Substitutions in a minibinder against an EfeM/EfeO family lipoprotein

Target, a bacterial EfeM/EfeO family lipoprotein: MKKLTTLLLASTLLIAACGNDDSKKDDSKTSKKDDGVKAELKQATKAYDKYTDEQLNEFLKGTEKFVKAIENNDMAQAKALYPKVRMYYERSEPVAEAFGDLDPKIDARLADMKEEKKEKEWSGYHKIEKALYEDKKIDDVTKKDAQQLLKDAKELHAKLIH

Starting binder, 87 residues: SRRMAERVLREVRDKFFRYFPLTPEQRRRFEEFFDILMKIVSGRAPDNILEQLAALLDKMSDQDALDAFPAIQKFKARVAREKRRRQ

This is the structural model for those sequences.
Amino acid sequence: MKKLTTLLLASTLLIAACGNDDSKKDDSKTSKKDDGVKAELKQATKAYDKYTDEQLNEFLKGTEKFVKAIENNDMAQAKALYPKVRMYYERSEPVAEAFGDLDPKIDARLADMKEEKKEKEWSGYHKIEKALYEDKKIDDVTKKDAQQLLKDAKELHAKLIH
Amino acid sequence: SRRMAERVLREVRDKFFRYFPLTPEQRRRFEEFFDILMKIVSGRAPDNILEQLAALLDKMSDQDALDAFPAIQKFKARVAREKRRRQ
């Protein structure tokens, strides 16, 4: 596992460094070495897909618990859950960004929305974070924001899980 | 451009350190990881930069190494998006 993860990361960085140049890899001596590396890369890719699915599942479960805490006016529990739910999202965000419209709905900061001139459409975790940490209260707006977040997290999960 | 890629990488790094609970030892290793990436992006990487990266990854747990991978993918996606926006 460690060697496969290391090879995946090294291969990804090599591809990223060379990715737009695509290649003058015409060295026949690399074909036997490439077969071994290719098999390890395929196994590492499967491990990454499994990792991503697990993180998406944990993100949805964590979001359900987070929203329940907000519905129950439990600010302490919502704050306690928040860092780990963010971690699960950060781990799965590359896949989430592939769909374009859900990542901004879940993760946009206020500044991002202002830059795009869409401040009135702001939603997601950072808006609720502001309510918890800056406004320091849970009100009906926060609960509506939480309901929208759960809907978006369920939609994301349904689109991305196998 | 190089300046844009450096800015994107700093933003990715800052989000990573904000949201991942790290021991002091994990933080030092991820700081080294992002420093290596910054050298590559800045065009300041020594010839042995991939050896340095491989040595660093051997020090990390499999979970920590897997956690580095989303950061790389976010950087790539953000750079690609910025290039499209500027064209």
């Amino acid at each position: 596992m460690k060697k496969l993860t290391t090879l995946l990361l090294a291969s990804t960085l090599l591809i990223a460094a060379c990715g737009n140049d695509d290649s003058k890899k015409d060295d026949s001596k690399t074909s036997k070495k490439d077969d071994g590396v290719k098999a390890e890369l395929k196994q590492a890719t499967k491990a990454y897909d499994k990792y991503t699915d697990e993180q998406l599942n944990e993100f949805l479960k964590g979001t359900e618990k987070f929203v329940k805490a907000i519905e129950n006016n439990d600010m302490a529990q919502a704050k306690a859950l928040y860092p780990k739910v963010r971690m699960y999202y950060e781990r799965s965000e590359p896949v989430a960004e592939a769909f374009g419209d859900l990542d901004p709905k879940i993760d946009a900061r206020l500044a991002d929305m202002k830059e795009e001139k869409k401040e009135k459409e702001w939603s997601g975790y950072h808006k609720i974070e502001k309510a918890l940490y800056e406004d320091k209260k849970i009100d009906d707006v926060t609960k509506k924001d939480a309901q929208q977040l759960l809907k978006d997290a369920k939609e994301l999960h349904a689109k991305l899980i196998h | 451009s190089r300046r844009m890629a450096e800015r994107v990488l700093r933003e990715v790094r800052d989000k990573f350190f904000r949201y991942f609970p790290l021991t002091p030892e994990q933080r030092r290793r991820f700081e080294e990881f992002f420093d290596i990436l910054m050298k590559i992006v800045s065009g300041r990487a020594p010839d042995n930069i991939l050896e340095q990266l491989a040595a660093l990854l051997d020090k990390m747990s499999d979970q920590d190494a897997l956690d580095a991978f989303p950061a790389i993918q976010k950087f790539k996606a953000r750079v690609a998006r910025e290039k499209r926006r500027r064209q």

The site combines the target's leucine-rich N-terminal helix with a helical surface bearing Tyr48, Tyr51 and the largely charged stretch from Arg86 to Pro94. The binder meets it mainly through helices 1 and 4. Every structure and binding outcome here is inferred by computation, and none is measured. Each mutant is built from, and compared with, the best design so far, called the incumbent.

Binder Leu66, in helix 4, packs on target Tyr48 and Tyr51. With L66Y, is the binder predicted to become less sticky?

Result: Yes, less sticky. The mutant has no reliable pose. A larger, more polar ring may fit poorly against the two tyrosines.

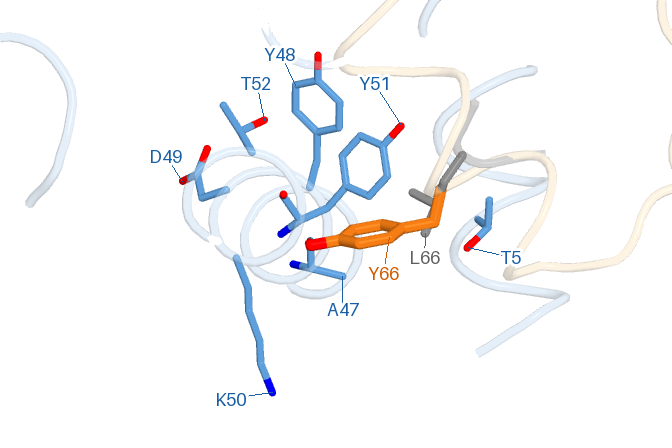
L66Y on the incumbent's pose near target Tyr48 and Tyr51, with the old side chain gray, the new orange and the target blue. Only one of the repeated predictions is pictured each time, with dashes for its possible hydrogen bonds; the text counts only contacts that most of the models share.

Binder Phe69, in helix 4, rests on target Leu8 and Tyr48. Does F69K gain or lose predicted affinity?

Result: It loses a great deal, and its placement is uncertain. Burying a charge among these hydrophobic side chains is probably costly.

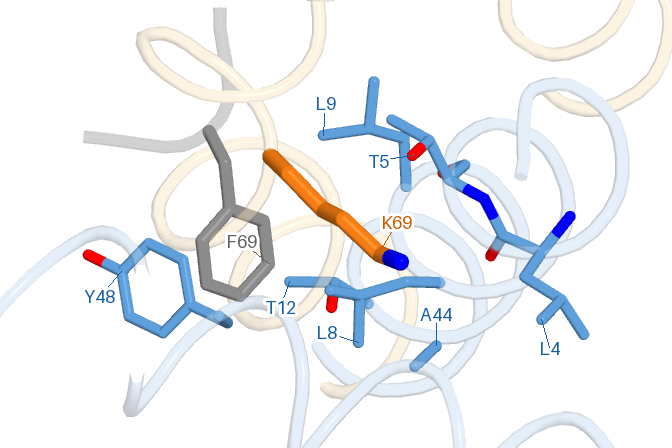
F69K on the incumbent's pose near target Leu8 and Tyr48.

Binder Lys74, in helix 4, forms salt bridges with target Glu90 and Glu93, hydrogen-bonds to the Glu90 backbone and touches Pro94. Does K74F make a better binder in the model?

Result: No, a worse one, with no dependable pose. Phenylalanine cannot pair with the glutamates, which likely explains the loss.

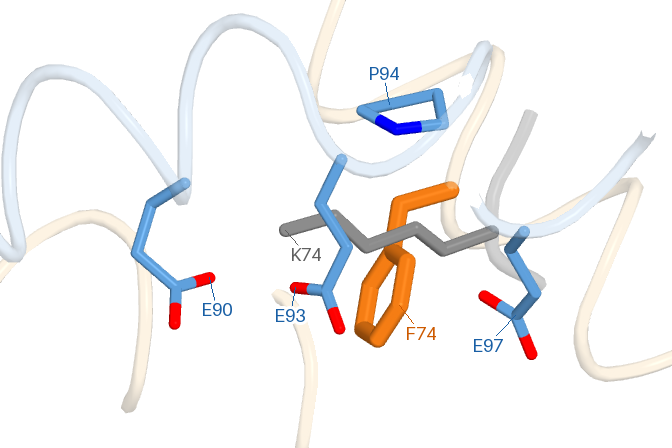
K74F beside target Glu90, Glu93 and Pro94.

In binder helix 4, Pro70 lies against target Arg91 and Pro94, and Gln73 also meets Pro94. Is P70R/Q73L expected to be less sticky?

Result: Yes, and the model cannot place it firmly. A long, positive side chain may clash with target Arg91, but either substitution could be responsible.

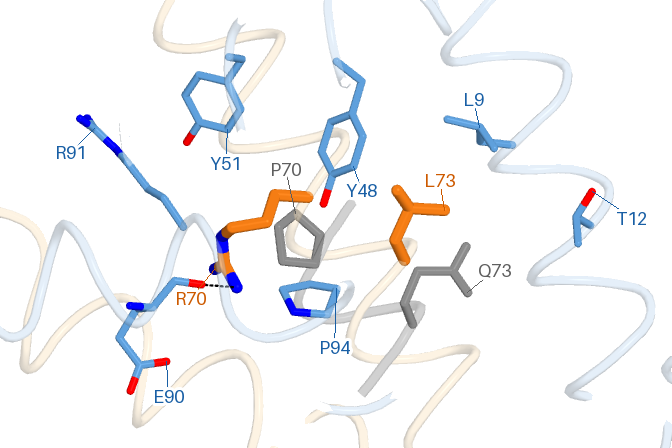
P70R/Q73L near target Arg91 and Pro94.

Binder Leu66 sits on target Tyr48 and Tyr51, while Ala77, further along helix 4, only grazes target Glu97. Does predicted affinity rise or fall with L66S/A77Q?

Result: It falls sharply, leaving no trustworthy pose. Small, polar serine probably gives up the tyrosine packing, though A77Q may contribute.

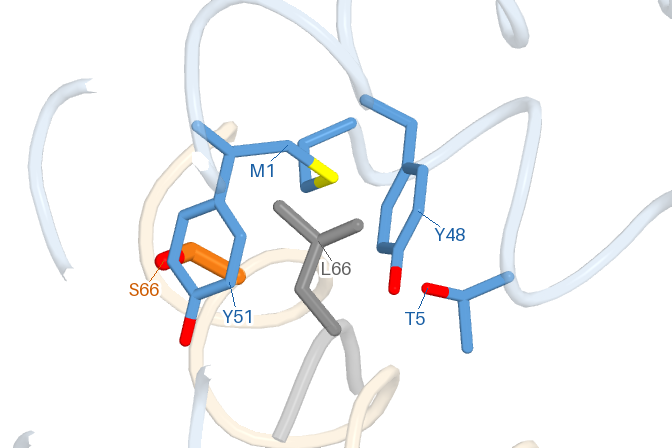
L66S beside target Tyr48 and Tyr51.

Binder Asp67, in helix 4, hydrogen-bonds to target Tyr51 and forms a salt bridge with Arg91. Is D67I predicted to improve the binder?

Result: No, it makes it worse, and the docking is unresolved. Isoleucine can make neither polar interaction, a plausible cause.

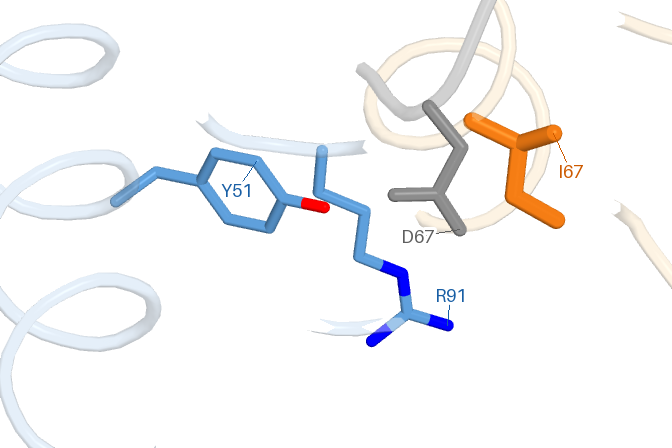
D67I beside target Tyr51 and Arg91.

Binder Leu57, in helix 3, touches target Leu9, and Asp67 holds target Tyr51 and Arg91. Does L57I/D67M reduce the modelled stickiness?

Result: Yes, and no clear pose emerges. Losing the aspartate again could suffice, so the effect of L57I remains unknown.

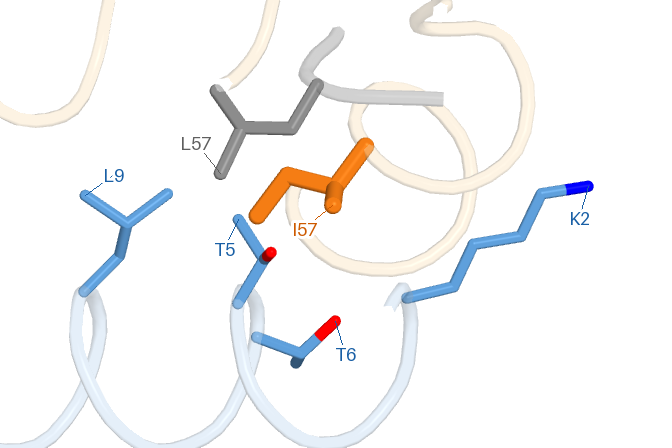
L57I near target Thr5 and Leu9.

Binder Tyr19, in helix 1, packs against target Arg86 and Glu90. Is Y19L expected to gain or lose affinity?

Result: It loses affinity and lacks a convincing pose. A flat ring may cover these long side chains better than branched leucine does.

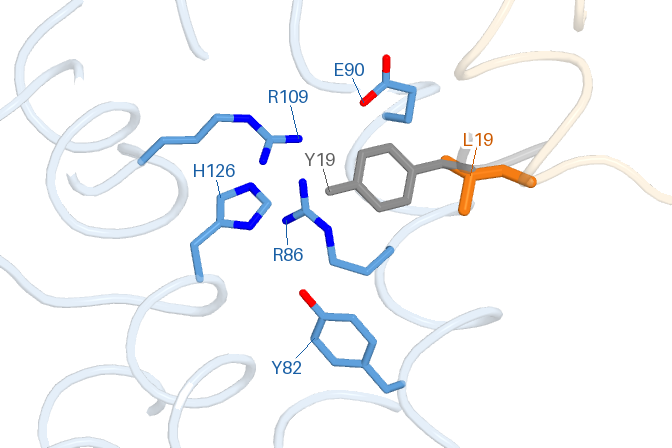
Y19L near target Arg86 and Glu90.

Binder Lys15, in helix 1, bridges to target Glu90 and Asp107, although it also lies near the positive Arg86. Does K15F give a better predicted binder?

Result: No, a worse one, whose position is in doubt. The two salt bridges seem to outweigh any repulsion from the arginine.

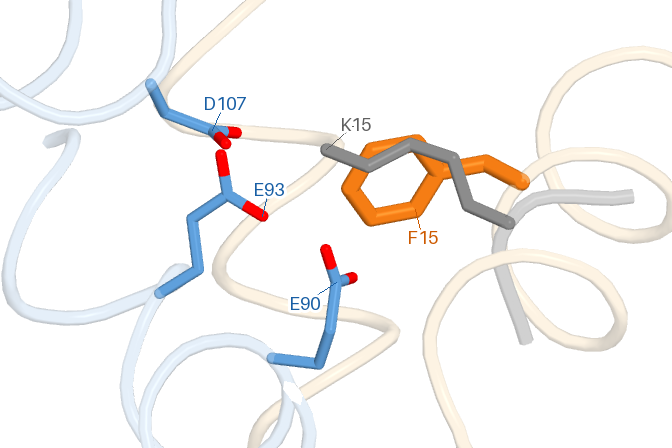
K15F on the incumbent's pose near target Glu90 and Asp107.

Binder Pro70 contacts target Arg91 and Pro94 from within helix 4. With P70N, is the binder predicted to become less sticky?

Result: No, it becomes far stickier, and this mutant is the new incumbent. Asn70 keeps both contacts, adds packing on target Tyr48 and Tyr51, and hydrogen-bonds to Tyr48 and the Glu90 backbone. Its compact amide appears to suit these polar partners, and removing proline may also steady the helix. Elsewhere, binder Leu50 replaces Leu57 against target Leu9, binder Asp62 leaves target Met1, and binder Lys74 loses its hydrogen bond to the Glu90 backbone.

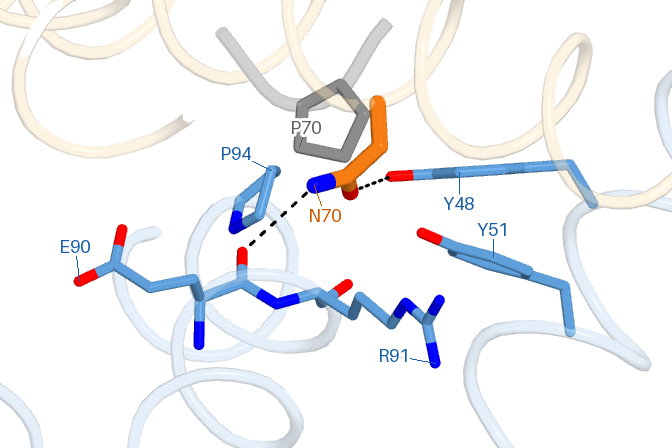
P70N among target Tyr48, Tyr51, Glu90, Arg91 and Pro94.

Binder Val79, in helix 4, touches target Cys18. Does V79I gain or lose computed affinity?

Result: Neither; affinity is about the same, and the incumbent stays. Ile79 makes no consistent target contact, and binder Leu37 loses target Ile15. These contacts may be peripheral.

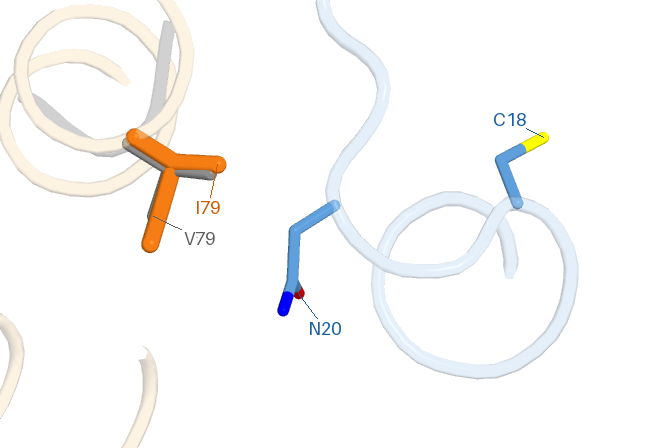
V79I near target Cys18 and Asn20.

Binder Ala65, in helix 4, packs on target Leu4. Does A65F make a better binder in the model?

Result: No, a worse one. Phe65 meets target Lys2 and Thr5 instead, and the pose shifts. Binder Leu37, Leu50 and Leu53 pick up target Leu13, Ala10 and Thr6, respectively, while contacts with target Leu9, Ile15 and Ala16 are lost. The ring seems too bulky to preserve the fit along this target helix.

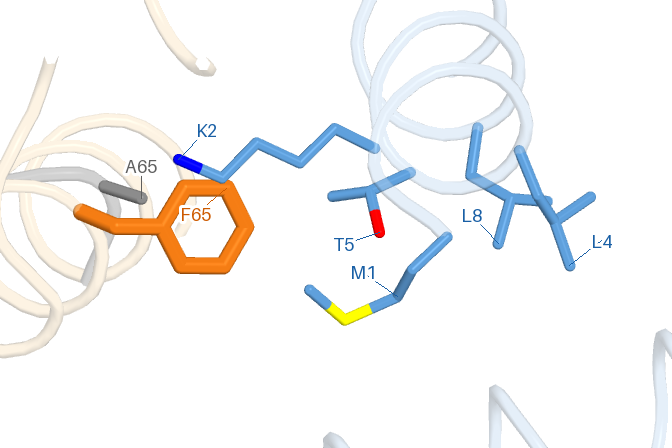
A65F near target Lys2, Leu4 and Thr5.

Binder Phe75, in helix 4, lies against target Ile15 and Cys18. Is F75N expected to be less sticky?

Result: Yes, much less, with no settled pose. A small amide is probably a poor replacement for a ring on this nonpolar patch.

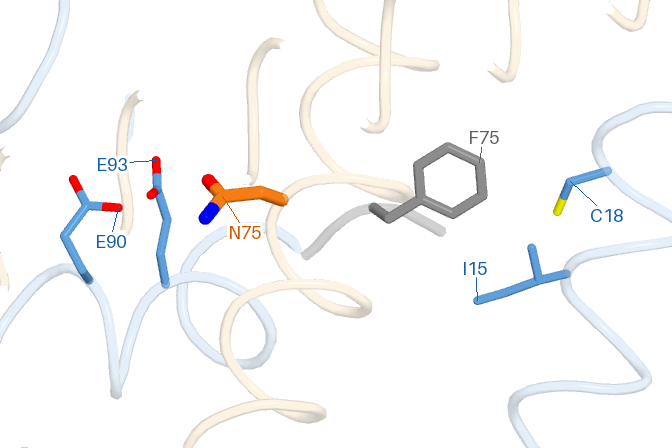
F75N on the incumbent's pose, with target Ile15 and Cys18.

Binder Tyr19 packs on target Arg86 and Glu90, while Gln63, in helix 4, hardly reaches target Tyr51 and Arg91. Does Y19F/Q63M gain or lose predicted affinity?

Result: It gains affinity and becomes the incumbent, carrying both substitutions forward. Phe19 keeps the same partners without the hydroxyl, and Met63 packs on target Tyr51. That added hydrophobic contact may help, but neither substitution is tested alone.

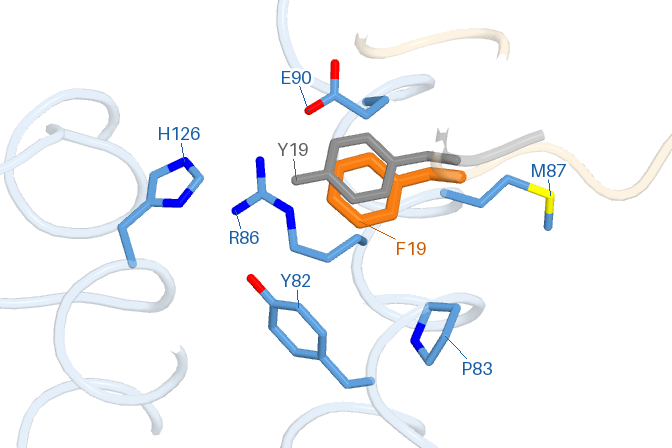
Y19F near target Arg86, Met87 and Glu90.

Binder Leu57, in helix 3, now rests on target Thr5 and Leu8. Is L57G predicted to make a better binder?

Result: Yes, it is, and it takes over as incumbent. The backbones of binder Gly57 and Asp58 hydrogen-bond to target Thr5, and Asp58 also packs against it. Binder Phe19 gains target Pro83, while binder Phe69 loses target Leu8. Removing the side chain apparently lets the two chains draw closer here.

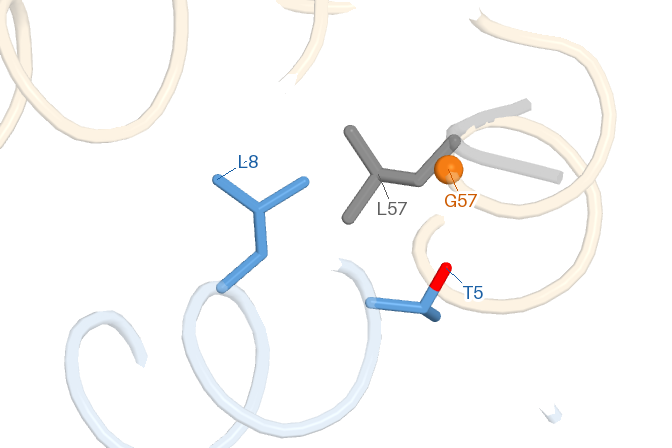
L57G beside target Thr5 and Leu8.

Binder Phe19 now covers target Pro83, Arg86 and Met87, and Phe69 meets target Leu7, Ser11 and Tyr48. With F19Y/F69L, does modelled stickiness drop?

Result: Yes, so the incumbent stays. Tyr19 keeps Arg86 but trades Pro83 and Met87 for Glu90. Leu69 keeps Leu7 and Tyr48 but trades Ser11 for Leu8, and binder Asn70 stops packing on target Tyr48. Poorer hydrophobic packing at either position could be the cause.

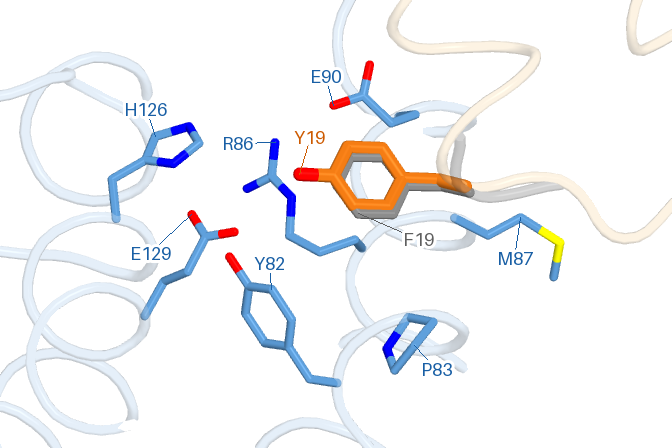
F19Y near target Pro83, Arg86, Met87 and Glu90.

The best design overall carries Y19F/L57G/Q63M/P70N. It is predicted to bind far better than the starting design, with a confidently modelled interface.

Final binder: SRRMAERVLREVRDKFFRFFPLTPEQRRRFEEFFDILMKIVSGRAPDNILEQLAALGDKMSDMDALDAFNAIQKFKARVAREKRRRQ

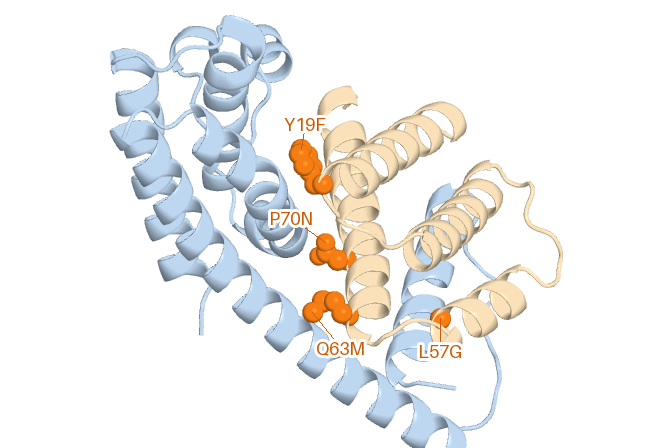
The final complex, with the target pale blue, the binder pale orange and the substituted side chains as orange spheres.

For this target, the predictions favor hydrophobic packing combined with well-placed polar groups. Around target Tyr48 and Tyr51, they favor binder Leu66 and Phe69, a compact hydrogen-bonding Asn70, and an acidic Asp67 that also reaches target Arg91. The acidic patch of target Glu90, Glu93 and Asp107 calls for positive charge at binder positions 15 and 74. An aromatic ring suits binder position 19, beside target Arg86. Phe19 and Met63 are favored as a pair, with their separate contributions unknown.

Along the target's N-terminal helix, the predictions favor binder Phe75 against Ile15, a small Ala65 against Leu4, and Gly57, whose backbone reaches Thr5. Binder position 79 accepts valine or isoleucine. They argue against replacing the salt-bridging residues with hydrophobic ones, putting charged or small polar side chains at 69 or 75, and adding aromatic bulk at 65 or 66.